Target, an inhibitor I9 domain-containing protein from Caulochytrium protostelioides: MSGKYIITLKDSVTDAQIEAAAKQITEQGGTITERYTSALKGFAVEMPDNGLHSLQAHEHVEDIEPEGEVSAFAKSALNK

Starting antibody Fv, numbered sequentially along each chain: VH: EVQLVESGGGLVQPGGSLRLSCAASGFTISKKRMHWVRQAPGKGLEWVASIFYKLGKTYYADSVKGRFTISADTSKNTAYLQMNSLRAEDTAVYYCARIQIGKPFSYWGQGTLVTVSS VL: DIQMTQSPSSLSASVGDRVTITCRASQSIGSNLAWYQQKPGKAPKLLIYSASSLKSGVPSRFSGSRSGTDFTLTISSLQPEDFATYYCQQLFLIPITFGQGTKVEIK

The two are predicted to dock like this:
Amino acid sequence: MSGKYIITLKDSVTDAQIEAAAKQITEQGGTITERYTSALKGFAVEMPDNGLHSLQAHEHVEDIEPEGEVSAFAKSALNK
Amino acid sequence: EVQLVESGGGLVQPGGSLRLSCAASGFTISKKRMHWVRQAPGKGLEWVASIFYKLGKTYYADSVKGRFTISADTSKNTAYLQMNSLRAEDTAVYYCARIQIGKPFSYWGQGTLVTVSS
Amino acid sequence: DIQMTQSPSSLSASVGDRVTITCRASQSIGSNLAWYQQKPGKAPKLLIYSASSLKSGVPSRFSGSRSGTDFTLTISSLQPEDFATYYCQQLFLIPITFGQGTKVEIK
């Protein structure tokens, strides 16, 4: 069972910590579909439902949010 | 301390419009997903809409798509719910909420009543 | 969409009784379920997150468990202040959905 999520990182994370978080996401069976580096730091992911537990406790993760229907127009505007 | 304060509820005729506000303190709303959840009198909870401002993401329940618009004013740390083409079934207490997956944090305002009747 | 089927819709019990409320998810949600208590005129209050984790400050008579897509809230010894309506909520996918609620009344 996989869901789509947005994982945000704390504002204070370094590039090395961002890459470590990305590696842990893939180690937990996740697929990173998008990276956020501008307005905030984070990832859009597809994750197994059993992969979220360790990420929810991760020291550099700020939030994990479920994904649903999203306006493609608003997404394009923020990534610029 | 996290606080959420809703305002803007009232009596409105069917087909009318109303804008609800959710003033937040204790966190920056533009960096968090914010929700509107409503409860019709004597009924259960129904999710209405969500916004994640910094990612430009908005989400709507099917029952309100095309009629309601969620937005935010980051300079006022306030989220809004613009409700157009109101119907009797939109009558409810409207809560704004910050709800977090997998953590003990769930913050709700005290609600604002919207009554849609002739 | 994930439907949450909550039962019973209401119950009457005496102080000291063991009370069990169930929710069934229409598909797997892992442990991404919360339980709320709501008293009249008030916003919902979080009791249990992640299916079985008790929020700090909530009495230990409250507990949550999961078996597959079946979730249970248990009050081991009902107290007078536990009169309320209880809701489960899934947090796995948008749209976020709630159970229909269970109203707990004292006999």
């Amino acid at each position: 069972m996989s869901g789509k999520y947005i994982i945000t990182l704390k504002d204070s994370v370094t590039d090395a910590q961002i890459e470590a978080a990305a590696k842990q996401i893939t180690e937990q069976g996740g697929t990173i579909t998008e990276r956020y580096t501008s307005a905030l730091k984070g990832f859009a992911v597809e994750m197994p439902d059993n992969g979220l537990h360790s990420l929810q406790a991760h020291e550099h993760v700020e939030d994990i949010e479920p994904e649903g229907e999203v306006s493609a127009f608003a997404k394009s505007a923020l990534n610029k | 301390e996290v606080q959420l304060v809703e305002s803007g509820g009232g009596l409105v005729q069917p087909g009318g419009s109303l804008r609800l506000s959710c003033a937040a303190s204790g966190f920056t709303i533009s960096k968090k997903r914010m929700h509107w959840v409503r409860q019709a009198p004597g009924k259960g909870l129904e999710w209405v809409a969500s916004i994640f401002y910094k990612l430009g993401k908005t989400y709507y329940a099917d029952s309100v798509k095309g009629r309601f618009t969620i937005s935010a004013d980051t300079s006022k740390n306030t989220a809004y719910l613009q409700m157009n083409s109101l119907r009797a079934e939109d009558t409810a207490v409207y809560y704004c909420a910050r709800i977090q997956i997998g953590k003990p944090f769930s913050y709700w305002g005290q609600g604002t009543l919207v009554t849609v009747s002739s | 969409d994930i439907q949450m089927t909550q039962s019973p819709s209401s119950l009457s019990a005496s102080v000291g009784d063991r009370v069990t409320i169930t929710c069934r998810a229409s598909q797997s949600i892992g442990s991404n379920l919360a339980w709320y208590q709501q008293k009249p005129g008030k916003a919902p209050k979080l009791l249990i997150y992640s299916a079985s984790s008790l929020k700090s400050g909530v009495p230990s008579r409250f507990s949550g468990s999961r078996s597959g897509t079946d979730f249970t809230l248990t009050i081991s010894s009902l107290q007078p202040e536990d009169f309320a309506t209880y809701y489960c909520q899934q947090l796995f996918l948008i749209p976020i959905t709630f159970g229909q609620g269970t109203k707990v009344e004292i006999k």

The site combined acidic target residues (D11, D49, E62, D63, E65, E67) with a largely hydrophobic patch (I6, T8, Y36, L40). The heavy chain covered the patch and formed the salt bridges, while the light chain lay against Y5, D49 and the loop following P66. All structures and binding effects described here were computed, and none was measured. Each trial modified the working design, the best so far, and was compared with it.

## Trial 1

Heavy K54→G + light I94→Y came out behind in the prediction. K54 in CDR-H2 had hydrogen-bonded to the backbone of target A39 and rested on A39 and L40, while I94 in CDR-L3 lay on target E67 and G68. The variant could not be placed reliably, and the two effects could not be separated.

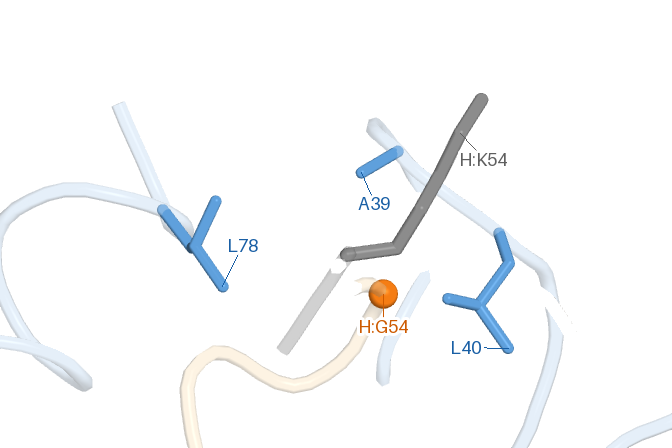
Heavy K54→G laid onto the earlier pose near target A39 and L40, with the old side chain gray, the new one orange and the target blue. Here and below, any dashes link polar atoms that lie close in one sampled model; the discussion ignores those that don't recur across predictions.

## Trial 2

With light N32→D, predicted affinity decreased. This CDR-L1 asparagine had only grazed target Y5, D49, L52 and Q56. The new pose was uncertain, but an added negative charge near D49 may have been repulsive.

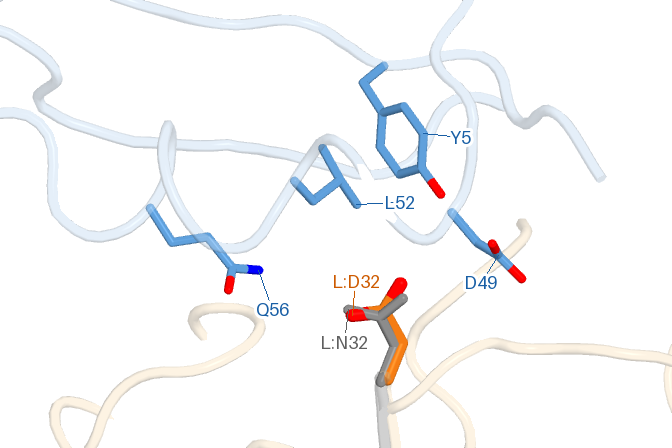
Light N32→D laid onto the earlier pose, with target Y5, D49, L52 and Q56.

## Trial 3

Heavy G102→S was predicted to bind better and entered the working design. Glycine in CDR-H3 had scarcely reached target Q56, whereas serine packed against Q56 and I64, apparently filling a small gap. Elsewhere, light F92 gained contact with target S2 and heavy Y59 left target E69.

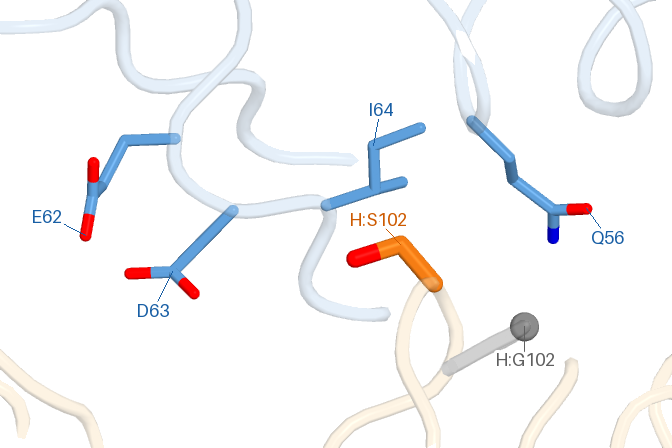
Heavy G102→S, with target Q56, E62, D63 and I64.

## Trial 4

Light I94→R lowered predicted affinity. Isoleucine had lain along target P66, E67 and G68, and no dependable pose emerged with arginine. Despite the nearby glutamate, a flexible, charged side chain may have been a poor substitute for that packing.

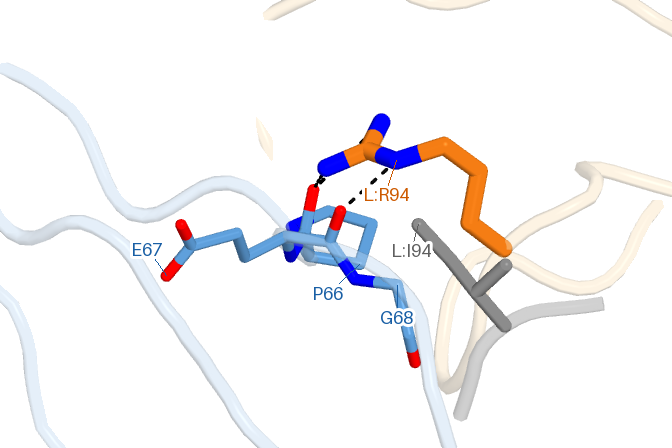
Light I94→R, with target P66, E67 and G68.

## Trial 5

After heavy K57→I + light L91→K, the modelled interface deteriorated. K57 in CDR-H2 had packed on target I6 and formed a salt bridge with E67, which isoleucine cannot do. L91 in CDR-L3 had just brushed target P66. The variant's pose was unresolved, and either swap could have been responsible.

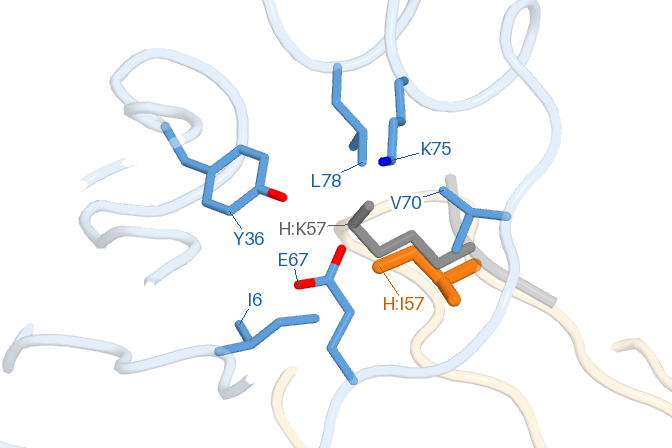
Heavy K57→I, with target I6, Y36 and E67.

## Trial 6

Heavy F52→R was predicted to bind much worse. The CDR-H2 ring had covered target I6, T8 and L40. No reliable pose was found, but arginine probably matched this largely nonpolar surface poorly.

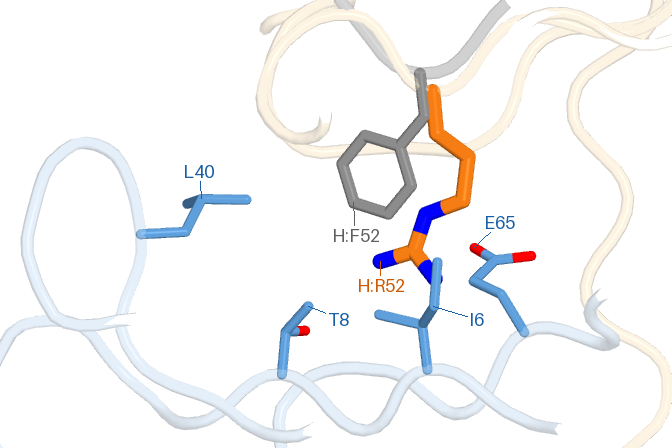
Heavy F52→R laid onto the earlier pose, with target I6, T8, L40 and E65.

## Trial 7

Predicted affinity was lower with heavy K32→Y. This CDR-H1 lysine had formed salt bridges with target E62 and D63. Neutral tyrosine could not supply them, a plausible cost, although its own contacts remained uncertain.

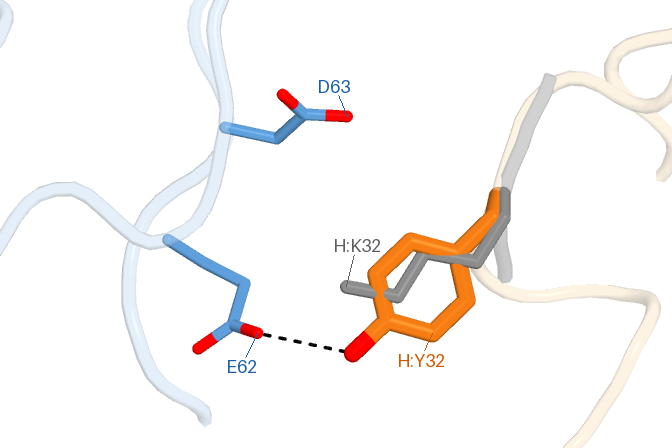
Heavy K32→Y, with target E62 and D63.

## Trial 8

Heavy R98→S came out far behind in the prediction. From the base of CDR-H3, arginine had bridged target D63 and E65. The variant had no trustworthy pose, but a short, uncharged serine would presumably leave these acids without their partner.

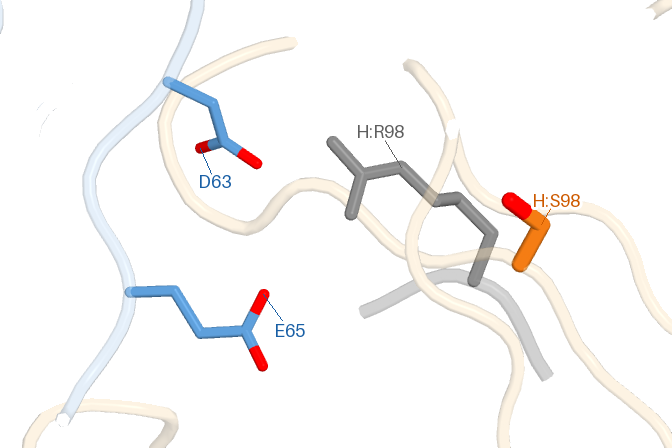
Heavy R98→S, with target D63 and E65.

## Trial 9

With heavy K32→R, predicted affinity decreased sharply. The swap preserved the positive charge that had paired with target E62 and D63, yet yielded no settled pose. Together with the tyrosine result, this suggested that lysine's slim shape mattered as well as its charge.

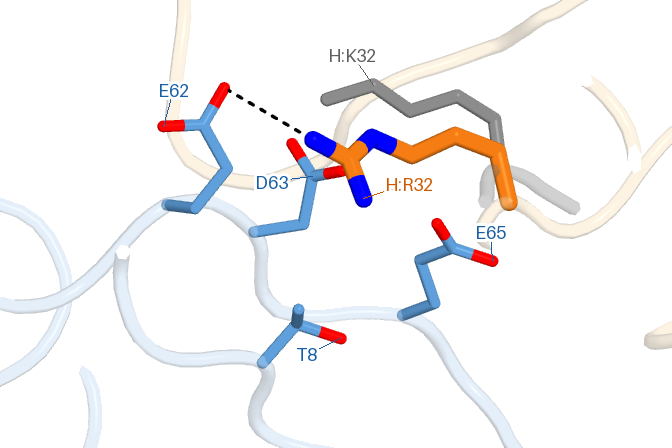
Heavy K32→R, with target E62, D63 and E65.

## Trial 10

Light G30→E was predicted to bind worse. The backbone of this CDR-L1 glycine had hydrogen-bonded to target D49. Glutamate lost that bond and pressed against D49, where like charges probably repelled. Heavy I101 also lost contact with target Y5 and I64.

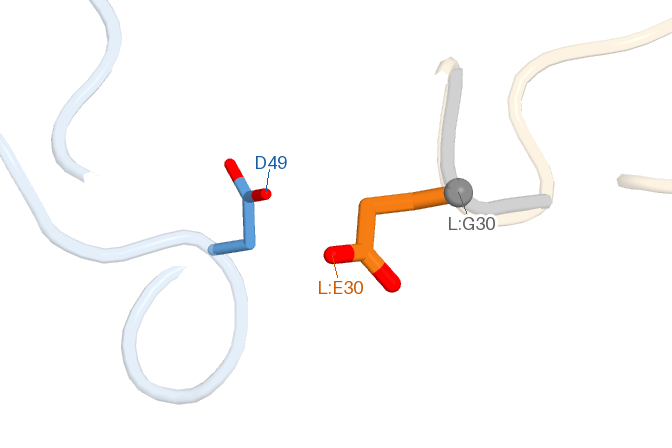
Light G30→E beside target D49, with the old binder laid onto the new pose.

## Trial 11

With heavy R33→F + light I94→W, the modelled interface improved greatly, and both swaps were carried forward. In CDR-H1, F33 still packed on target E65 but gave up arginine's salt bridge to E67 and hydrogen bond to the P66 backbone. Where I94 had only packed, W94 hydrogen-bonded to that backbone, lay against P66 and E69, and made backbone-to-backbone bonds with G68 and V70.

The pose shifted, with heavy K31 and K103 gaining hydrogen bonds to the backbones of target A39 and V61, respectively, and heavy F52 leaving target I6. Closer pairing with the target loop may have helped, but neither swap was tested alone.

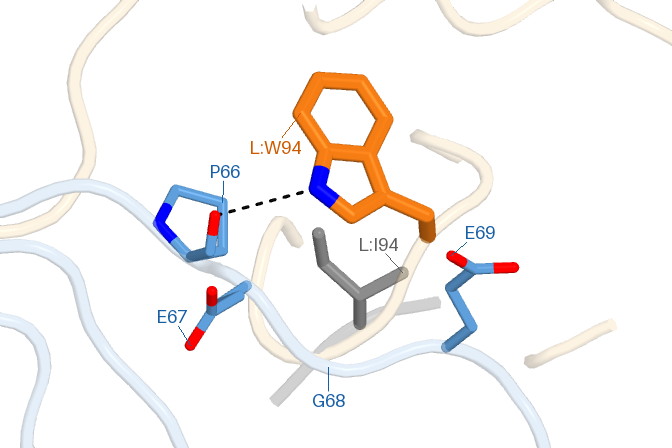
Light I94→W, with target P66, E67, G68 and E69.

## Trial 12

Heavy F105→G increased predicted affinity and joined the working design. Neither residue at this CDR-H3 position touched the target consistently, so direct contacts did not explain the result. Nearby heavy K103 gained packing on target E62, perhaps because glycine let the loop settle differently.

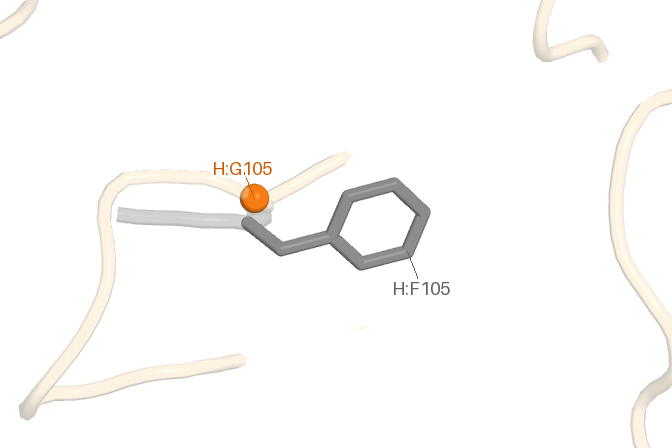
Heavy F105→G, with no target residue close enough to be drawn.

## Trial 13

Predicted affinity was far lower with light S50→K + light F92→I. Position 50 in CDR-L2 only skimmed target Q56 before and after. In CDR-L3, F92 had covered target M1, G3 and Y5, whereas the smaller isoleucine reached only Y5. Heavy K103 also exchanged a hydrogen bond to the target's Q56 backbone for one to the E62 backbone. Lost aromatic coverage was a plausible cause, though not an isolated one.

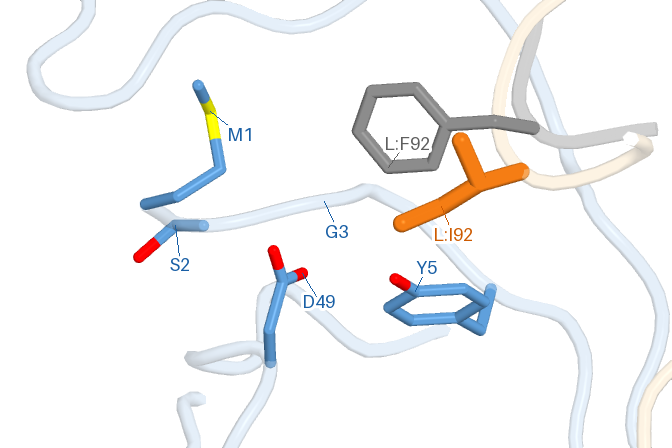
Light F92→I, with target M1, G3 and Y5.

## Trial 14

Heavy K57→Y + light S28→K came out behind in the prediction. Y57 kept contact with target I6 and added packing on E67, V70 and L78, but replaced the E67 salt bridge with a hydrogen bond. In CDR-L1, K28 packed on target M1, which serine had hardly touched. Meanwhile, light L93 left target G68 and V70, and light W94 moved its hydrogen bond from the P66 backbone to that of E67. The added packing apparently did not offset these changes.

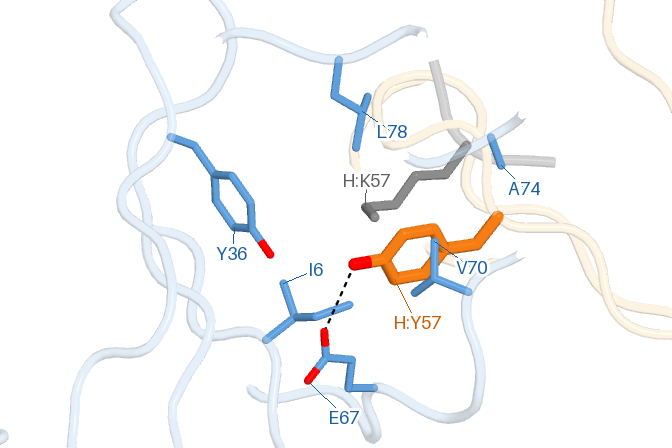
Heavy K57→Y, with target I6, E67, V70 and L78.

## Trial 15

The modelled interface deteriorated markedly with heavy F33→T + heavy K57→R. T33 hydrogen-bonded to target E65 but lost the ring's packing there, while R57 retained the I6 contact and E67 salt bridge. The pose shifted, and heavy R98 lost its salt bridges to target D63 and E65. That loss may have driven the decline, though it could not be traced to either swap.

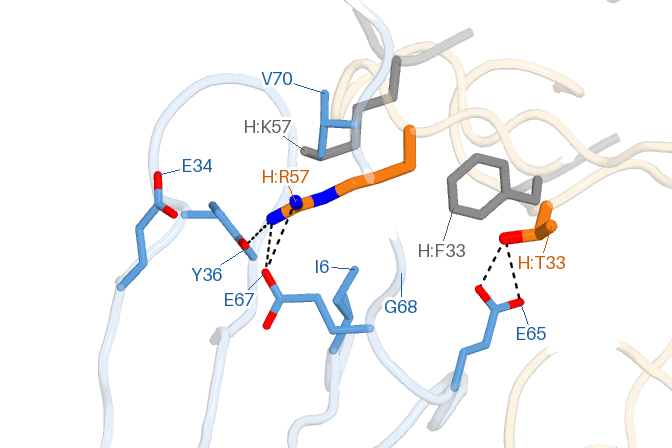
Heavy F33→T + heavy K57→R, with target I6, E65 and E67.

## Trial 16

Heavy F52→L was predicted to bind much worse. Phenylalanine had rested on target T8 and L40, and the leucine variant could not be positioned with confidence. Since arginine had also fared poorly, the position seemed to need a broad, flat ring rather than hydrophobicity alone.

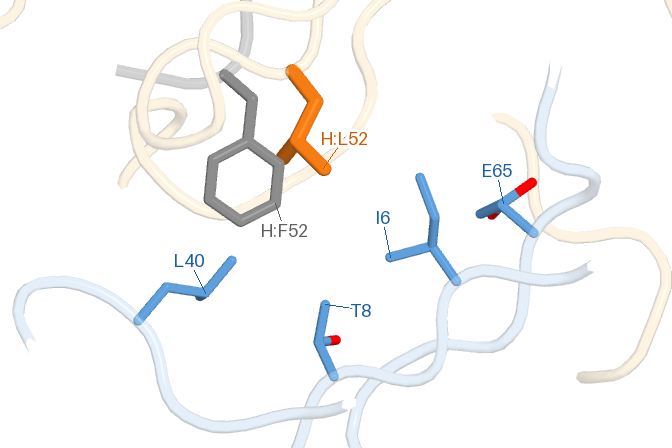
Heavy F52→L, with target I6, T8, L40 and E65.

## The final design

The best design overall came from trial 12 and carried heavy R33→F + heavy G102→S + heavy F105→G + light I94→W. Its interface was modelled with confidence, and its predicted affinity was far higher than that of the starting antibody.

Final sequence: VH: EVQLVESGGGLVQPGGSLRLSCAASGFTISKKFMHWVRQAPGKGLEWVASIFYKLGKTYYADSVKGRFTISADTSKNTAYLQMNSLRAEDTAVYYCARIQISKPGSYWGQGTLVTVSS VL: DIQMTQSPSSLSASVGDRVTITCRASQSIGSNLAWYQQKPGKAPKLLIYSASSLKSGVPSRFSGSRSGTDFTLTISSLQPEDFATYYCQQLFLWPITFGQGTKVEIK

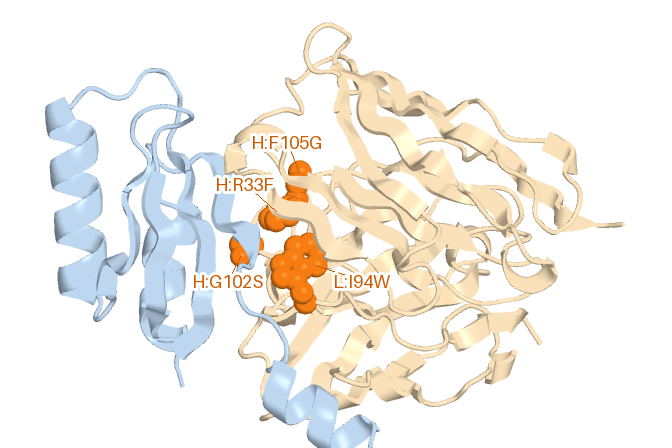
The final complex, with the target pale blue, the binder pale orange and the side chains that differ from the start as orange spheres.

## What the predictions favored

Against the target's acidic strand, the predictions favored lysine at heavy 32 for E62 and D63, and arginine at heavy 98 for D63 and E65. Against T8 and L40, they favored phenylalanine at heavy 52. Single swaps supported each of these, and also a small serine at heavy 102 beside target Q56 and I64 and glycine at heavy 105, outside the contact surface.

Evidence from paired swaps was less direct. It pointed to tryptophan at light 94 along target P66 to V70, phenylalanine at heavy 33 on E65, phenylalanine at light 92 over M1, G3 and Y5, and lysine at heavy 57 beside E67.

The predictions argued against acidic side chains at light 30 and 32 near target D49, arginine at heavy 52 or light 94, and changes that disrupted the salt bridges of heavy R98. Even conservative swaps at heavy K32 and F52 were costly in the models, suggesting that this target required matching shape as well as matching chemistry.